# Editing an antibody against a Deinococcus response regulator

The target is a response regulator from Deinococcus sonorensis, or possibly one domain of it: MLSAPDLLLVEDNNATGTLILSALSYVTPAPRCQIVPSGEAALSVLSAAEGPAQWPRLIVLDLILPGMSGFSLLRHLSDHPQLCRIPVVVLSVSHAEDDILASYKGYASSYLVKPHTFDDWVHMFQALLDFWLRTATLVPRRL

The starting antibody Fv, numbered sequentially along each chain: VH: QVQLQESGPGLVAPSQSLSITCTVSGFSLSDNDVNWVRQPPGKGLEWLGMIDPFGITTYNSALKSRLSISKDNSKSQVFLKMNSLHTDDTARYYCARTSQSAMAYWGQGTTVTVSS VL: DIVLTQSPASLSASVGETVTITCRASGNIGFLVAWYQQKQGKSPQLLVYYMTYLRDGVPSRFSGSGSGTQYSLKINSLQPDDFGSYYCQHDFDDIFTFGGGTKLEIK

Folding the sequences together gives this model.
């Protein structure tokens, strides 16, 4: 039984991935999250889905990834005829103005800087998921 | 209407440098990638490099040390420079615009012959 | 760099036949594959992008597909205008690579 995730997280660091999953367990309601370690893996998961009903509702990606860069992944998602409907949020350690600008030029839906404390991770994800999964009107999925 | 047109020297001596200009119309260089591709006579297509909207360049790794791509957004021109020419660099040189990870728009190409 | 190995290098076929050209990637490129047709003396023309999407104006007898790292261009019911050279391409991480090409000739 392979239900569509609420959140696809593209993050190569295992410790950060574990931290994020722990923080998401304190978010209400807790989302179904799938983590992939690279842009290639993200594209493979998205290619294997049999249509919009199986896609994640939100993609969160790190800019710094092994192999394919997060910027390249962002561009391919935004340029794709169908996958462009999924909002993509950048989650990065970088405060650099150039990284922020490049992300929005690549049609990122928002740019978030990785927080330093566990409580801030929980608060950040609660706010993020309240907006994108409860408040925002997403492109309707075909059944 | 999207158009790209290459203009180059035609004939160049070995060891010299090649300069080709791609003049574009119907789209903005500040919003679009432009690629350079060459095709030796009777051979396949070889990607040389590209320049993105922000002026960031990527090059074919085998040719990187000899290539330079630049542009002038206000003149709608993209420039290819290749140093230290060999006779093997004889080819038709194209510029092309990327759309959705593919080169949807191509110039007609310009032939460059490297010969003594 | 991810290499595309295209086969066959040449192919002879008759009008009305169905042919398939293949392209194998040396690494995972997902759906980042395009196909081009080039007629003698002309610039390449885009046929397929993102593995399966036809460019506007390309006849529906052309189709692209892929599984794993193997990608195919299929041409049903060959027409005289379909003879020429065909190239696959990827742009993984803004590095563009073409396959070696397939020359499709009249038998």

Every structure and verdict here is a computer prediction, not a lab result.

## Round 1

Q: Are heavy Q100Y and light D91S, together, predicted to be beneficial, detrimental or neutral?

A: Detrimental. Heavy Q100, in CDR-H3, rests against target D79 and hydrogen-bonds to its backbone, while light D91 only grazes target H76. The variant cannot be placed with confidence, and neither edit can be blamed alone. The starting design remains the reference.

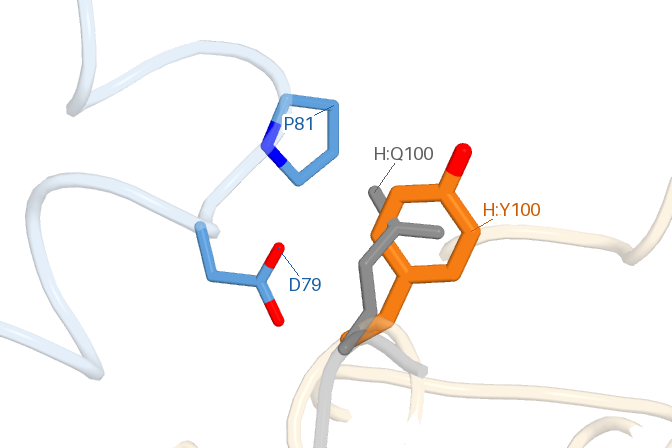
Heavy Q100Y near target D79 and P81, with the old side chain gray, the new one orange and target residues blue. Throughout, dashed lines are the polar contacts of just the one model drawn; the text goes by what most predictions agree on, which may be fewer bonds.

## Round 2

Q: Do heavy F54V and light Y49R weaken predicted binding?

A: No, it is about unchanged. The small valine gives up heavy F54's packing on target K105, and light framework position 49 brushes target P81 either way. Elsewhere, light N28 gains a hydrogen bond to target E40's backbone and heavy Q100 stops packing on target D79. These shifts may offset each other. Neither edit is kept.

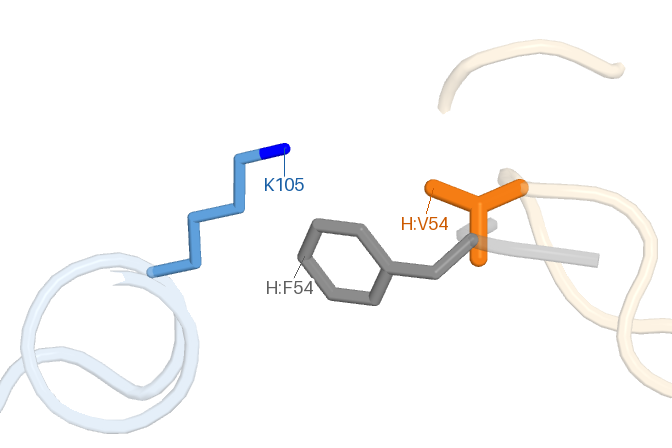
Heavy F54V beside target K105.

## Round 3

Q: Is light L32M positive, negative or null for predicted affinity?

A: Negative, most likely. Light L32, in CDR-L1, sits against target L43 and H76. Methionine is also hydrophobic but longer and more flexible, and it yields no reliable pose. Leucine's compact shape may matter, and it stays.

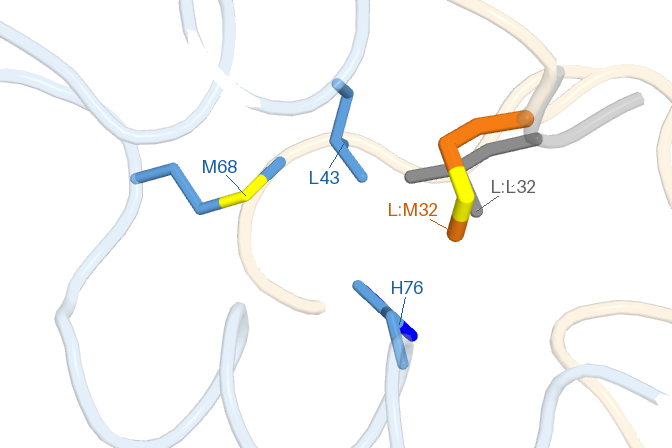
Light L32M with target L43, M68 and H76.

## Round 4

Q: Which prediction fits light Y50W: beneficial, detrimental or neutral?

A: Detrimental. Light Y50, in CDR-L2, lies against target D79, H80 and P81, where a helix runs into a loop. With tryptophan the binding position becomes uncertain, perhaps because the larger ring fits poorly. The reference keeps tyrosine.

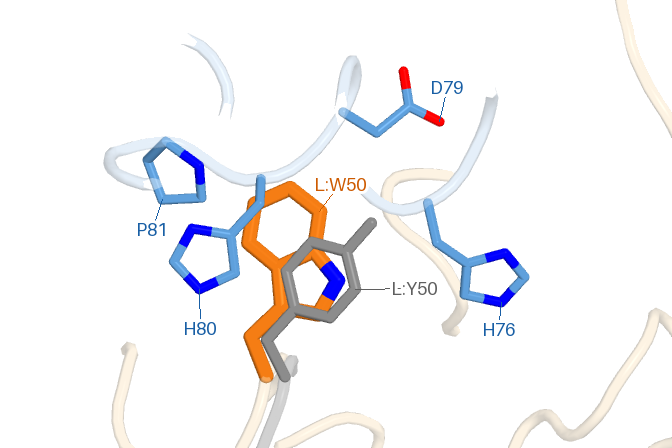
Light Y50W with target H76, D79, H80 and P81.

## Round 5

Q: Is light D93Y expected to make a weaker binder?

A: Yes, weaker. Light D93, in CDR-L3, touches target M68 and hydrogen-bonds to the backbone of target S69. A small carboxylate suits an exposed loop backbone, and a bulky ring probably cannot replace it. No dependable pose emerges, and the edit is dropped.

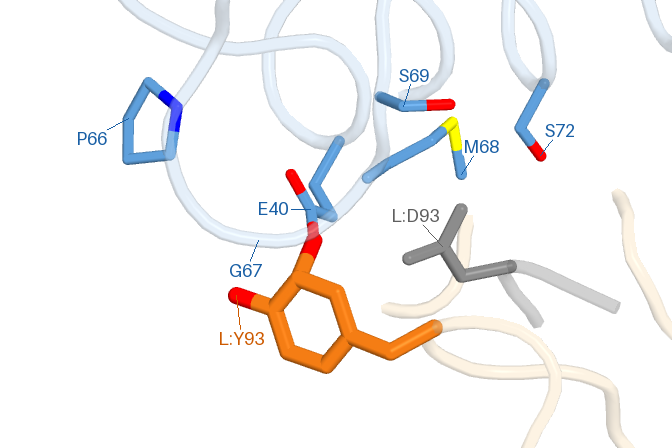
Light D93Y near target E40, S72 and the loop from P66 to S69.

## Round 6

Q: How do light G30F and light Y49E rate for predicted affinity: positive, negative or null?

A: Positive, most likely. Light G30 makes no stable contact, whereas phenylalanine lies on target helix residues L43 and S44. Light E49 loses the tyrosine's faint touch on target P81. Hydrogen bonds shift too: light F92's backbone and light D94 gain them to target H76 and S72 respectively, while heavy Q100, heavy S101 and light N28 lose theirs.

Covering hydrophobic surface with the new ring is a plausible cause, though neither edit is tried alone. Both enter the reference.

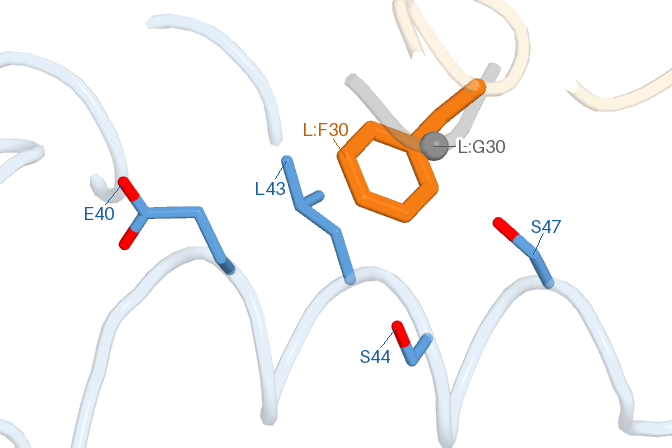
Light G30F with target E40, L43, S44 and S47.

## Round 7

Q: Are heavy S30K and light L32Y predicted to be beneficial, detrimental or neutral?

A: Strongly detrimental. Heavy S30 has no lasting hold on the target, while light L32 leans on target H76. The variant has no trustworthy pose. Crowding by tyrosine would fit round 3, but the lysine may contribute. Both are discarded.

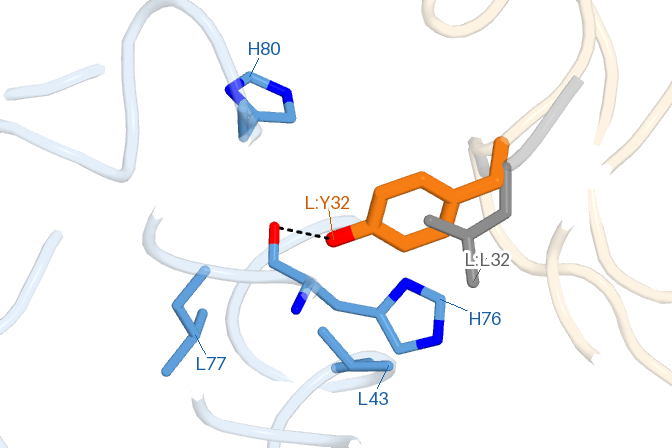
Light L32Y with target L43, H76, L77 and H80.

## Round 8

Q: Do light L32F and light F92Y weaken modelled binding?

A: Yes, greatly. Light F92 packs against target M68, and its backbone hydrogen-bonds to target H76, the residue light L32 touches. Enlarging both side chains may overfill this patch, though the pose is too uncertain to tell. The reference stands.

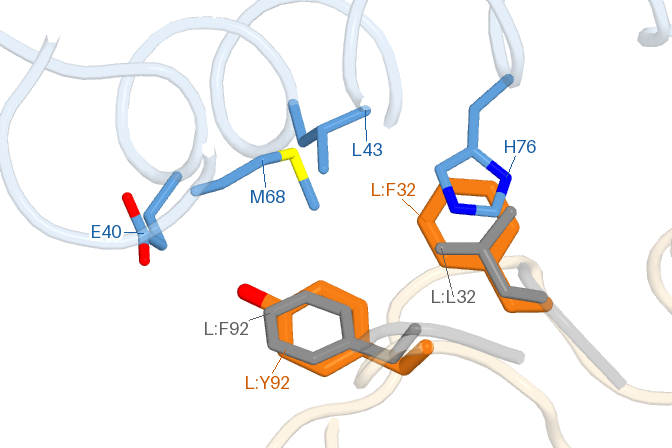
Light F92Y and L32F with target E40, L43, M68 and H76.

## Round 9

Q: Rate heavy Q100Y with light F31I for predicted affinity: positive, negative or null?

A: Very negative, most likely. Heavy Q100 rests on target D79, and light F31 spans target L43, S47, H80 and L83. The pair leaves no convincing pose. Isoleucine may be too small to cover that largely hydrophobic patch, but its effect is not isolated. Neither edit is kept.

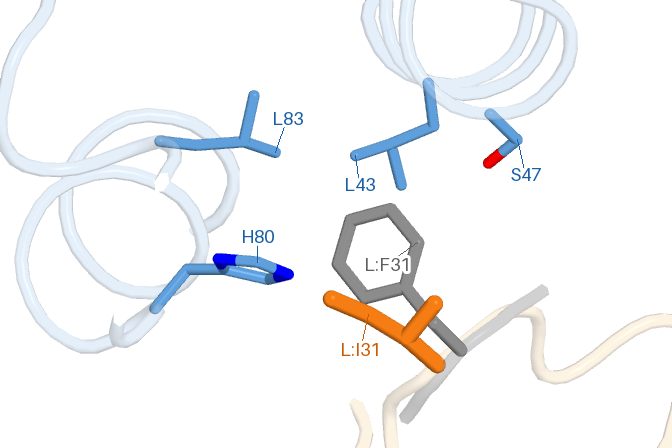
Light F31I with target L43, S47, H80 and L83, the variant overlaid on the earlier design's pose.

## Round 10

Q: Is the predicted effect of heavy T98R beneficial, detrimental or neutral?

A: Detrimental. Heavy T98 has no consistent target contact. Arginine forms a salt bridge with target D79 but also approaches the positive target R75. Repulsion may outweigh both the bridge and heavy F54's new packing on target L101. Threonine stays.

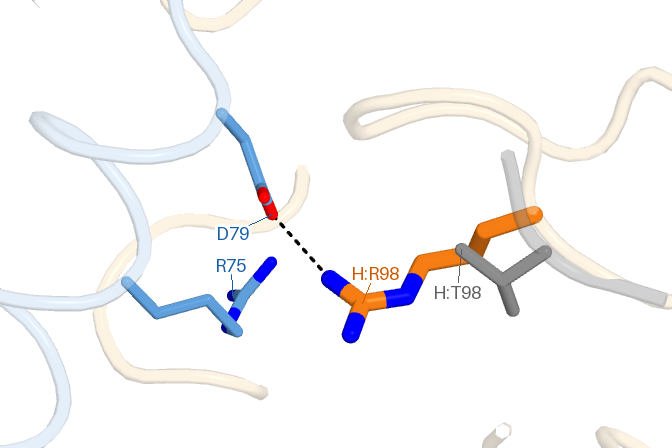
Heavy T98R with target R75 and D79.

## Round 11

Q: Are light Y53R and light F92Y expected to give a weaker binder?

A: Yes, much weaker. Light Y53 covers the target loop at H80, P81 and Q82, and light F92 meets target M68 and H76. The variant finds no settled pose. F92Y also features in round 8, so its hydroxyl is a suspect, although losing the ring at 53 could matter too. The reference is unchanged.

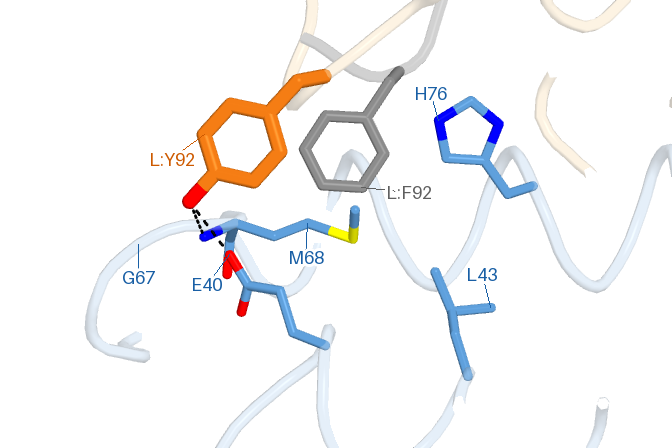
Light F92Y with target E40, L43, G67, M68 and H76.

## Round 12

Q: Are heavy Q100R and light Y53L positive, negative or null for computed affinity?

A: Null, most likely. Heavy R100 packs on target D79 as glutamine does. Light L53 keeps target P81 but lets go of H80 and Q82, and light F92 loses its backbone hydrogen bond to target H76. Both positions seem to allow some variation, but neither edit is adopted.

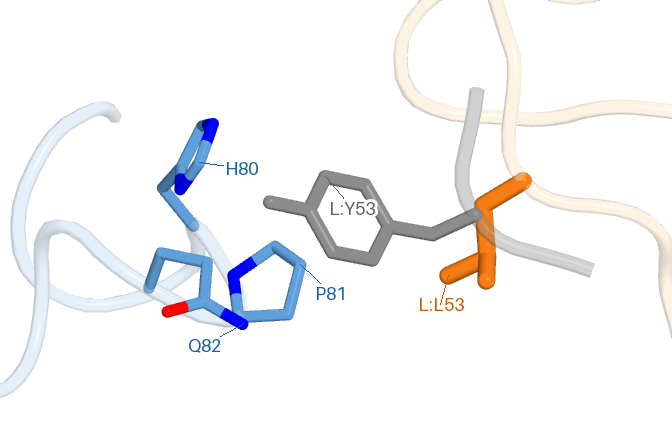
Light Y53L with target H80, P81 and Q82.

## Round 13

Q: Which prediction fits heavy P53F with heavy Q100Y: beneficial, detrimental or neutral?

A: Strongly beneficial. Heavy P53, in CDR-H2, makes no regular contact, but phenylalanine reaches target helix residues A102 and K105, and neighboring heavy F54 gains target L101 and A102. Heavy Y100 keeps target D79 and adds R75. That arginine now forms a salt bridge with heavy D33 instead of light D91 and D94, and light F92's backbone bond to target H76 disappears.

Broader aromatic packing probably helps. Q100Y also appears in the setbacks of rounds 1 and 9, so its value may depend on its companions, and neither edit earns sole credit. Both join the reference.

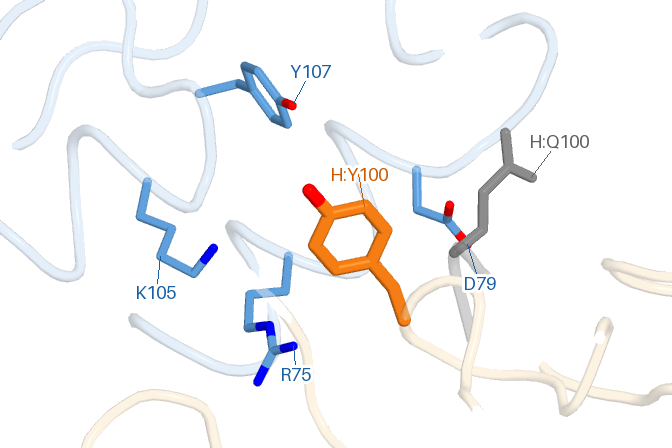
Heavy Q100Y with target R75, D79, K105 and Y107, the old binder overlaid on the new pose.

## Round 14

Q: Does heavy D52R weaken predicted binding?

A: No, it strengthens it. Heavy D52 has no persistent contact, while arginine packs against target R75 despite their like charges. Target R75 leaves heavy D33 and Y100, gaining a salt bridge and a backbone hydrogen bond with light D91. Heavy F54 trades target L101 for F71. Arginines can stack, especially with an acid nearby, which may explain the gain. This becomes the reference.

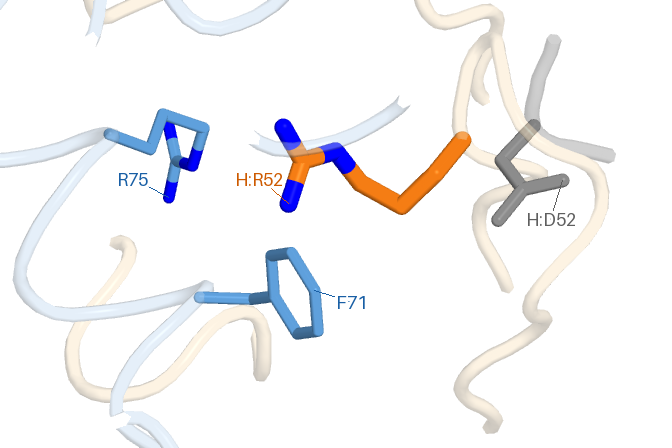
Heavy D52R with target F71 and R75.

## What this target wants

The best design comes from round 14 and carries heavy D52R, P53F and Q100Y with light G30F and Y49E. It is predicted to bind far better than the start, with a confidently modelled interface.

Its sequence is: VH: QVQLQESGPGLVAPSQSLSITCTVSGFSLSDNDVNWVRQPPGKGLEWLGMIRFFGITTYNSALKSRLSISKDNSKSQVFLKMNSLHTDDTARYYCARTSYSAMAYWGQGTTVTVSS VL: DIVLTQSPASLSASVGETVTITCRASGNIFFLVAWYQQKQGKSPQLLVEYMTYLRDGVPSRFSGSGSGTQYSLKINSLQPDDFGSYYCQHDFDDIFTFGGGTKLEIK

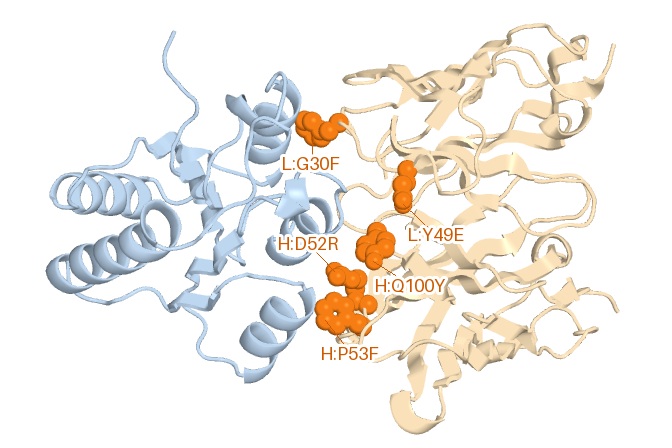
The final complex, with the target pale blue, the binder pale orange and side chains that differ from the start as orange spheres.

The predictions favor aromatic rings on the target's helices: light F30 and F31 around target L43, heavy F53 and F54 around target A102, and, in this setting, heavy Y100 on target D79. Light Y50 and the seemingly more tolerant Y53 cover target H80 and P81, while light F92 meets target E40 and M68.

They also favor acids in CDR-L3, with light D91 and D94 pairing with target R75, and light D93 hydrogen-bonding to target S69, S72 and H76. Arginine near target R75 depends on placement, helping at heavy 52 and hurting at heavy 98.

Extra bulk looks best placed where a residue has yet to reach the target. The predictions argue against enlarging light L32, Y50 or D93 and, on evidence from paired edits only, against shrinking light F31 or adding a hydroxyl to light F92.